User: The starting design is a nanobody against the bacterial toxin CcdB. How does it sit?

Target: MARLDVYANPDGAGLLVDVQADLLSHLNTRLVVPLLPQSIAPMPAKTLNPCFNVAGETVVMITQFMAAVPTAILRDPVTSLRPHRDEITAALDFLIQGF

Nanobody: QVQLVESGGGVVQPGRSLRLSCAASGFTGLTITMGWYRQAPGKQRELVASINNLYDSLNYADSVKGRFTISRDNSKNTMYLQMNSLKPEDTAVYYCAKVVKEGAIKFRVYWGQGTQVTVSS

Predicted complex (target, then binder):
């Protein structure tokens, strides 16, 4: 379990990306953002909803649907979005700070 | 129980119009998107038109822009697809769908049964 690891969503469609700092890995919760397949996602807003290719599918990061989940449900990451760290950080900053 | 029921499909000549309806019932979550998809034989299902409920905006496939119009009547919980200037390449099974947020991370896609549209002389 590390920041920007991606997991299958156990409760429904899409994936989850872990956006919580590694320094905070002792907590019982992780902050995650849903990644929905482009075919079913709302049209992405620039900056706020970046798109990535995961396992050959384009997914949309729905940053405004950020949620805390129990750490225990985050098992067996399917990939990492660490190569996209700066774009993800910009989306989170835009959501919280407006810039 | 959650239900999507399509109606309005049929066989028509090229250049004619059809109006599809999708009646929704039993939904309690937040609708994120709703729309129409189609699948022709031997092809992948493709988006035709959708309503983005987060921005209240519309999206259309390039192949149907200017000919098809998606709309909704919230008082009847019904979504429509007005299909004008129909072409043989519009022949497909048409499905309505809703993407619904039912929990913090719970997203479900609901599909109707499909309705056949056939455009032929």
């Amino acid at each position: 379990m590390a920041r920007l690891d991606v997991y299958a969503n156990p409760d429904g469609a899409g994936l989850l990306v872990d956006v919580q700092a590694d320094l905070l890995s002792h907590l019982n919760t992780r902050l995650v953002v849903p990644l929905l397949p482009q075919s079913i996602a709302p049209m992405p807003a620039k900056t706020l909803n970046p798109c990535f290719n995961v396992a050959g599918e384009t997914v949309v990061m729905i940053t405004q649907f950020m949620a805390a989940v129990p750490t225990a449900i985050l098992r067996d990451p399917v990939t990492s979005l660490r190569p996209h760290r700066d774009e993800i950080t910009a989306a989170l900053d835009f959501l919280i700070q407006g810039f | 129980q959650v239900q999507l029921v399509e109606s309005g499909g049929g066989v028509v000549q090229p250049g004619r119009s059809l109006r599809l309806s999708c009646a929704a019932s039993g939904f309690t979550g937040l609708t994120i998107t709703m729309g129409w998809y189609r699948q022709a034989p031997g092809k992948q299902r493709e988006l035709v038109a959708s309503i983005n409920n987060l921005y209240d905006s519309l999206n259309y496939a390039d192949s149907v822009k200017g000919r098809f119009t998606i709309s909704r009547d919230n008082s009847k919980n019904t979504m429509y697809l007005q299909m004008n200037s129909l072409k043989p390449e519009d022949t497909a099974v048409y499905y309505c769908a809703k993407v619904v947020k039912e929990g913090a991370i719970k997203f479900r896609v609901y599909w109707g049964q499909g309705t056949q549209v056939t455009v032929s002389s």

Expert: All structures and effects on binding here are computed, not measured. Numbering runs sequentially along each chain, without an antibody scheme.

The nanobody's CDR1 and CDR2 gather around the target loop carrying I40, P42 and M43, and around target F65. In CDR3, I105 rests against the target's strand residues L16 and V69, while F107 lies on target P34, L36 and F65. The backbones of these CDR3 residues hydrogen-bond to target N9 and A13, respectively.

User: What does T33V+N59V+K101L do? Binder T33 touches target P42 and bonds to the I40 backbone, while N59 meets target M43 and K101 meets target F65.

Expert: Predicted binding is unchanged, so the starting design remains the parent sequence, the one that changes are made on. The new hydrophobic side chains keep the same packing partners, though valine, lacking a hydroxyl, gives up the hydrogen bond.

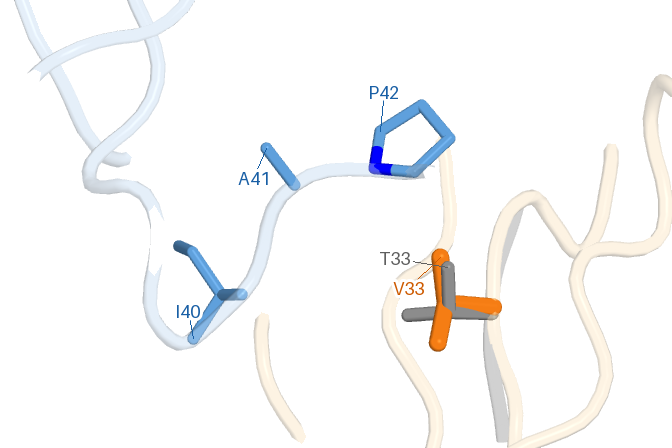
T33V beside target I40, A41 and P42, with the old side chain gray, the new one orange and target residues blue. These views use one predicted model apiece and draw its polar contacts as dashes; some don't hold up in repeat predictions, and the text doesn't count them.

User: And L54Y+Y55D? Binder L54 leans on target P42 and F65, and Y55 hydrogen-bonds to target N49.

Expert: The pair is predicted to be harmless but brings no gain, and is not kept. Neither new residue holds a lasting contact, which suggests the old ones are dispensable in this setting.

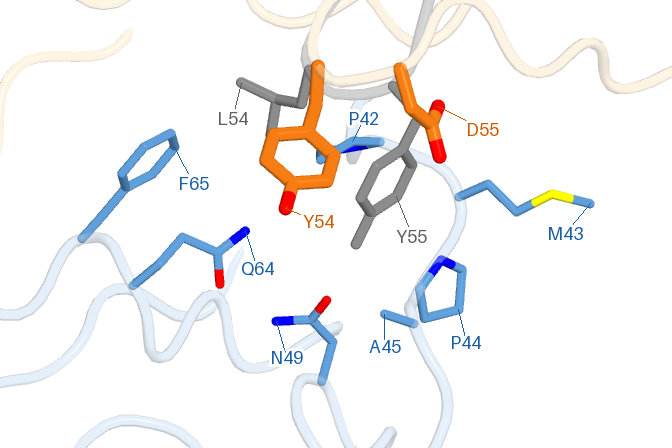
L54Y+Y55D near target P42, N49 and F65.

User: What about N59I alone, where the asparagine touches target M43?

Expert: Computed binding stays level, and the parent sequence stands. Isoleucine touches the same methionine, so extra hydrophobicity here seems to add little.

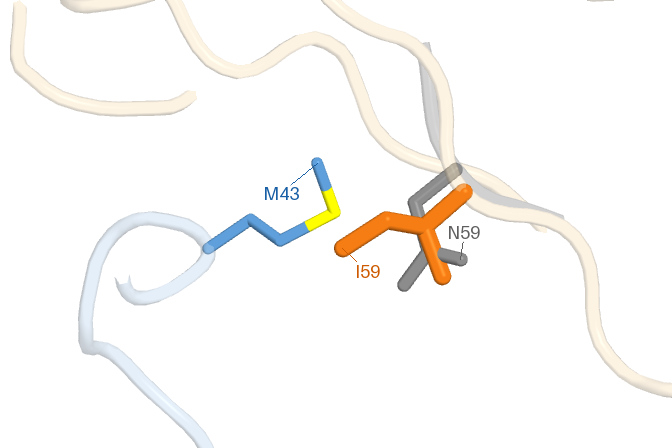
N59I next to target M43.

User: How does S57T+K106R+F107Y fare? Binder S57 has no stable contact, K106 lies against target D11, and F107 covers target P34, L36 and F65.

Expert: Computed binding goes up, and this mutant becomes the parent sequence. R106 adds a salt bridge to target D11, Y107 keeps the phenylalanine's contacts, and T57 stays out of contact. Binder L30 also reaches target F65. The charge pairing is a plausible contributor, but no change is isolated.

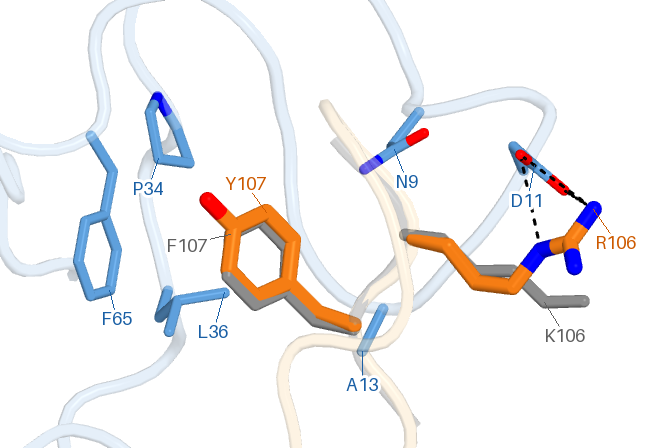
K106R+F107Y with target D11, P34, L36 and F65.

User: Consider N52D+Y55D+Y107R. Binder N52 now touches target P42 and bonds to the M43 backbone. Y55 touches target A45 and bonds to N49 and Q64, while Y107 covers the patch around target L36.

Expert: Predicted binding is sharply reduced, and the mutant is dropped. The nanobody cannot be placed reliably, so its new contacts are unknown. Several new charges against largely uncharged surface may be costly, though the blame cannot be divided.

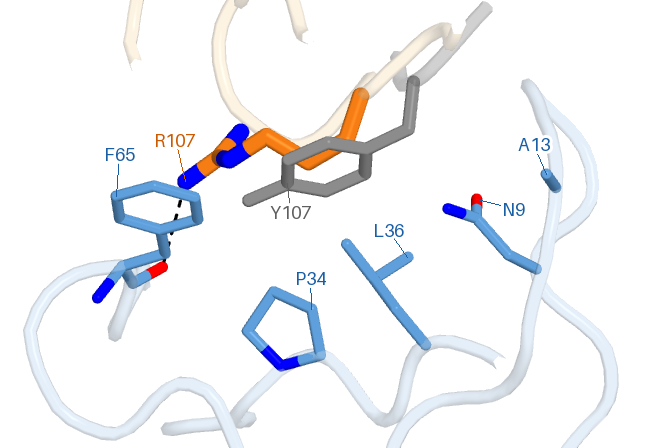
Y107R with target P34, L36 and F65.

User: What happens with I105N? The isoleucine contacts target P10, D11, L16 and V69, and its backbone bonds to target N9.

Expert: This single change is predicted to be very harmful and is discarded. No trustworthy binding arrangement emerges. Asparagine is close to isoleucine in size but polar, so it probably suits the hydrophobic surface of target L16 and V69 poorly.

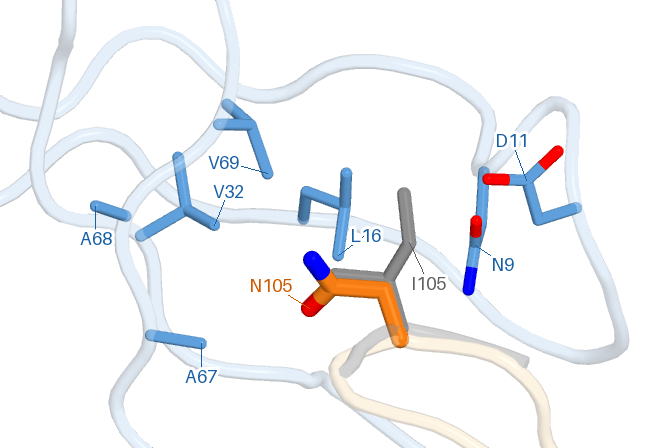
I105N among target N9, L16, V32 and V69.

User: And Y107Q, replacing the ring that lies on target P34, L36 and F65?

Expert: Predicted binding is about the same, and the parent sequence keeps tyrosine. Glutamine retains the backbone bond to target A13 and the contact with P34, but not with L36 or F65. Binder L30 also leaves target F65. An aromatic ring therefore seems optional here, perhaps because the backbone pairing survives without it.

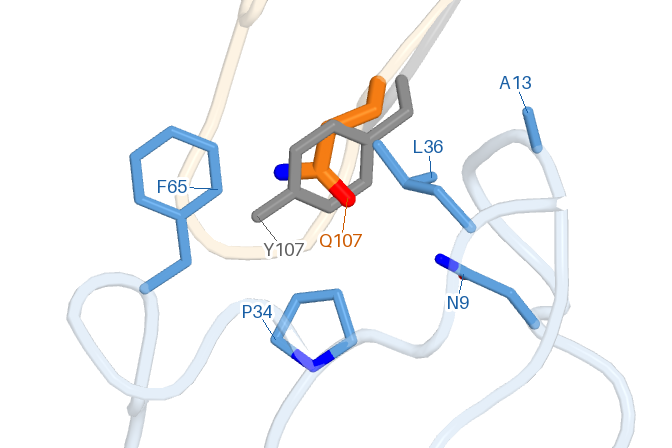
Y107Q beside target A13, P34, L36 and F65.

User: What about N52Y+I105N? Binder N52 engages target P42 and M43, and I105 sits on target L16 and V69.

Expert: Computed binding goes down steeply, so neither change is kept. There is no dependable model of the complex. I105N has a similar effect alone, so this says little about tyrosine at 52.

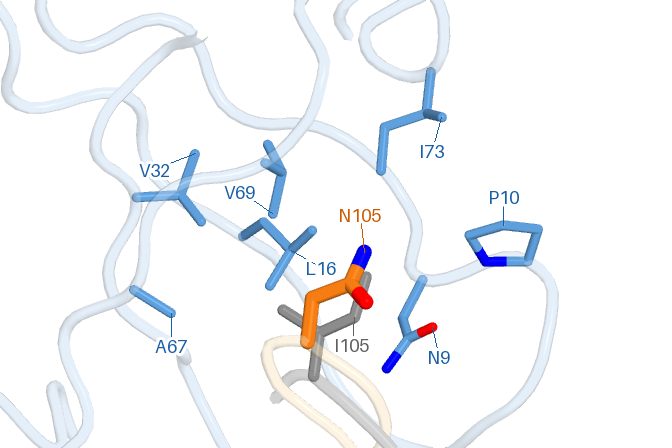
I105N with target L16, V69 and I73.

User: How about I105V+R106K, at that same isoleucine and the arginine paired with target D11?

Expert: The combination is predicted to be very harmful and is set aside. The nanobody's placement becomes uncertain, although both changes are conservative. Lysine is compatible with the starting interface, so suspicion falls on valine, which is a carbon shorter than isoleucine and may underfill the site. This mutant does not prove it.

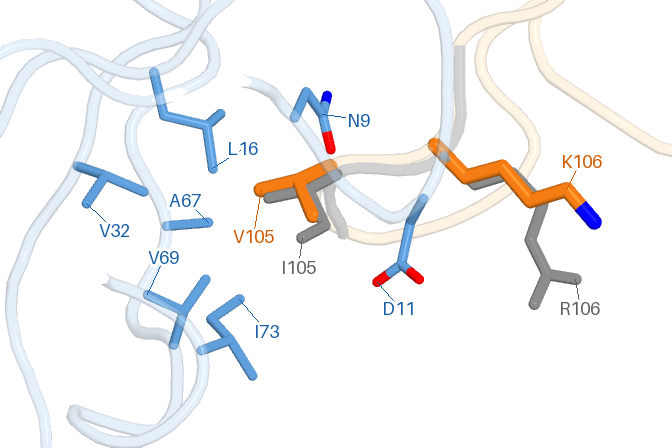
I105V+R106K near target D11, L16 and V69.

User: What does T33N do? In the current parent sequence, the threonine only touches target P42.

Expert: Predicted binding is improved, and T33N is carried forward. The asparagine hydrogen-bonds to the backbones of target I40 and A41 and nestles against A41 and P42, while binder I32 loses its contact with that proline. The amide probably reaches backbone groups that the shorter threonine leaves unpaired.

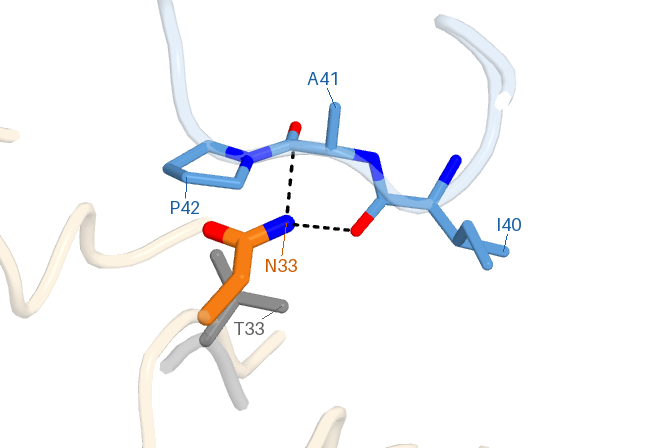
T33N against target I40, A41 and P42.

User: Take N33W+L54M+I105F. Binder N33 holds those backbone bonds, L54 touches target P42 and F65, and I105 meets target D11, L16 and V69.

Expert: Computed binding goes down a long way, and the parent sequence is retained. No reliable complex is available to inspect. Bulky rings at 33 and 105 may crowd the interface, but the effects cannot be separated.

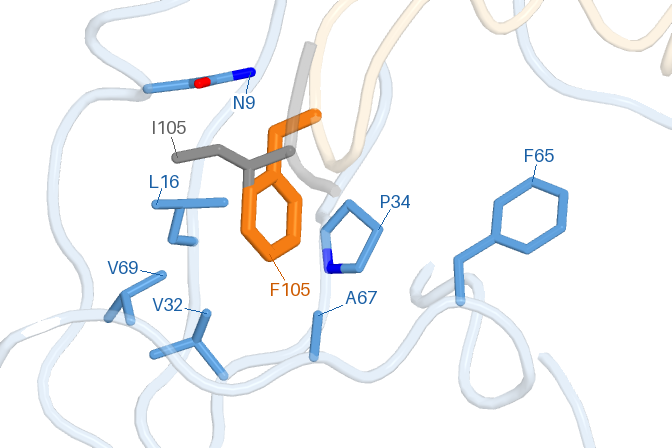
I105F amid target L16, V32, A67 and V69.

User: And N33M+N59Y+A104W? Binder N33 bonds to the target loop, N59 touches target M43, and A104 just grazes target A67.

Expert: Predicted binding is reduced, so the mutant is not adopted. M33 lies against target I40 and P42 without hydrogen bonds, and binder I32 regains target P42. Y59 and W104 find no new partners despite their size. Possibly the backbone bonds are lost with too little in return.

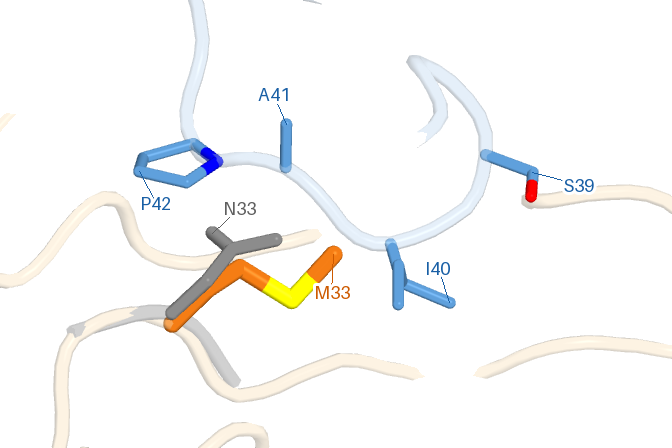
N33M along target S39, I40, A41 and P42.

User: What about N52R? The asparagine touches target P42 and bonds to the M43 backbone.

Expert: It is predicted to be harmful, and N52 stays. Arginine bonds to the target Q38 backbone instead and lies against M43. Its neighbours rearrange: binder N33 and L54 lose target P42, and Y37 loses its bond to target S39, although binder I32 and N33 pick up other contacts. The long side chain seems to disturb how this loop is held.

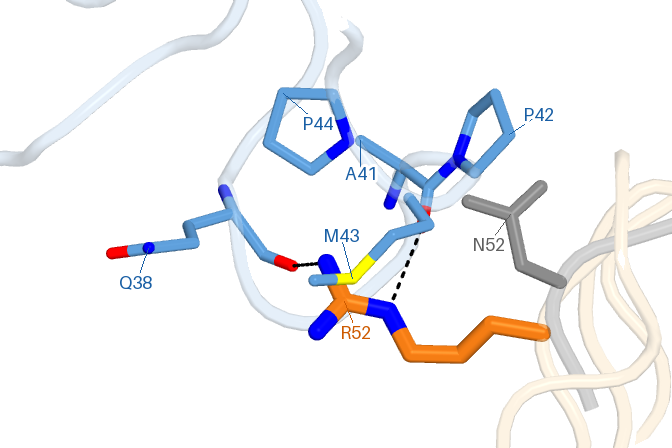
N52R near target Q38, P42 and M43.

User: How does K101G+I105G+Y107H turn out? Binder K101 and Y107 both touch target F65, and I105 covers target L16 and V69.

Expert: Predicted binding is greatly reduced, and the changes are rejected. The nanobody has no convincing position on the target. Glycine removes side-chain packing and loosens a loop, which could explain this, especially given the sensitivity of position 105.

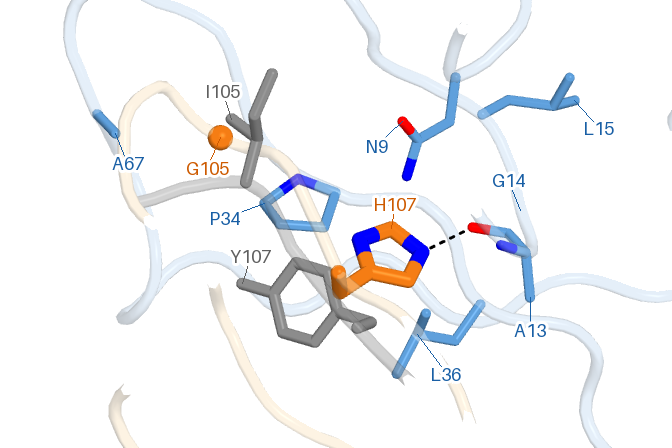
I105G+Y107H with target N9, A13, P34 and L36.

User: What of N33F+R106Q? Binder N33 bonds to the backbones of target I40 and A41, and R106 forms the salt bridge with target D11.

Expert: Together they are predicted to be helpful, giving a new parent sequence. F33 rests on target I40 and P42, and Q106 hydrogen-bonds to target D11. In CDR2, L54 and Y55 gain contact with target M43, N52 moves its bond to the target P42 backbone, and N52 and L54 stop packing against that proline. Ring packing may compensate for the lost polar bonds, but neither change can be credited alone.

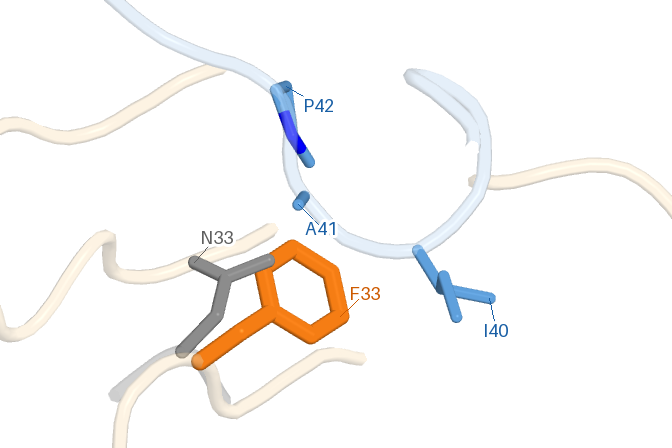
N33F beside target I40, A41 and P42.

User: And S50G+V99F+I105Y? Binder S50 only brushes target P42, V99 touches target I40, and I105 contacts target P10, L16 and V69.

Expert: Computed binding goes down, and the parent sequence stands. G50 has no lasting contact, while F99 spreads over target A13, L36, I40 and A41. Y105 keeps target L16 and V69, reaches I73 and bonds to D11. Meanwhile, binder Q106 loses its bond to that aspartate and F33 loses target I40. The larger residues may gain their contacts by displacing more useful ones.

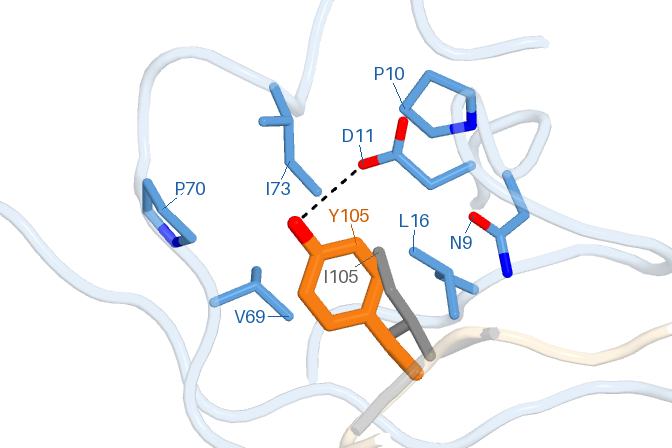
I105Y among target D11, L16, V69 and I73.

User: What does F33N+Y107F do? Binder F33 lies on target I40 and P42, and Y107 on target P34, L36 and F65.

Expert: Predicted binding is strongly reduced, and the mutant is not kept. Yet N33 recovers its backbone bonds, F107 keeps the tyrosine's contacts, and CDR2 returns to its earlier arrangement. The contacts do not explain so large a drop. Both residues appear in earlier parent sequences, so their value may depend on their neighbours.

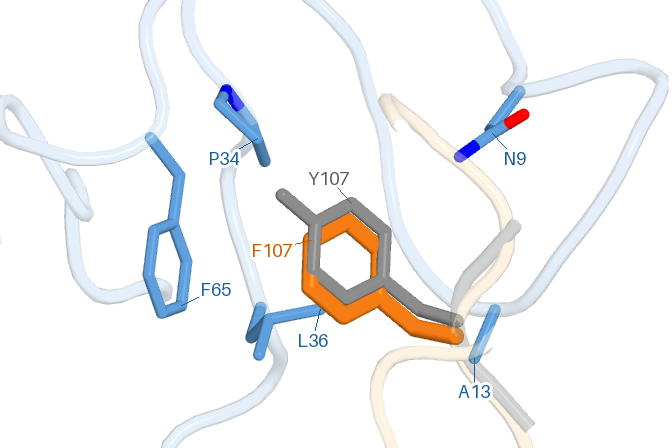
Y107F with target A13, P34, L36 and F65.

User: Which design is best overall?

Expert: The one carrying T33F+S57T+K106Q+F107Y. Its predicted binding is far better than the starting design's, and its interface is modelled with confidence.

Final sequence: QVQLVESGGGVVQPGRSLRLSCAASGFTGLTIFMGWYRQAPGKQRELVASINNLYDTLNYADSVKGRFTISRDNSKNTMYLQMNSLKPEDTAVYYCAKVVKEGAIQYRVYWGQGTQVTVSS

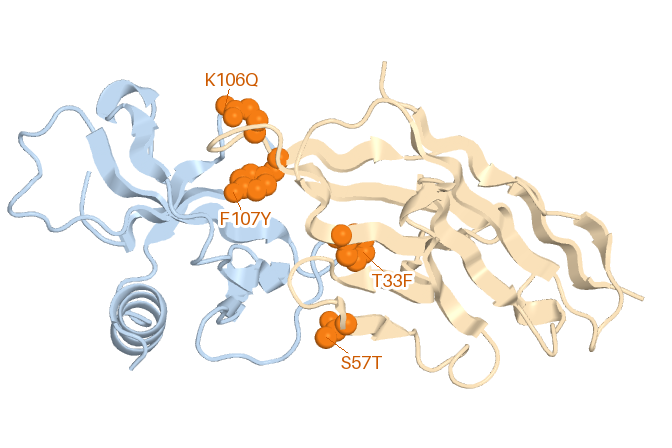
The final complex, with the target pale blue, the binder pale orange and side chains that differ from the start as orange spheres.

User: So what does this target want from a binder?

Expert: The predictions most clearly favor isoleucine at binder position 105, against target L16 and V69. Every mutant replacing it fares worse, although only asparagine appears alone. Beside it, they favor a hydrogen-bond donor at 106 for target D11, either glutamine or arginine, and tyrosine at 107 with its backbone paired to target A13. Glutamine is also tolerated at 107 in an earlier parent sequence.

On the target loop from I40 to M43, they favor a binder residue at 33 that either bonds to the backbone, like asparagine, or packs a ring against it, like phenylalanine when accompanied by Q106. A compact asparagine at 52 is preferred to arginine. Binder positions 54, 55 and 59 look more forgiving, at least in the starting design.

The predictions argue against making 105 polar and, less certainly, against resizing it or introducing several charges or bulky rings at once. Added contacts are no guarantee of better computed binding when they unsettle the ones nearby.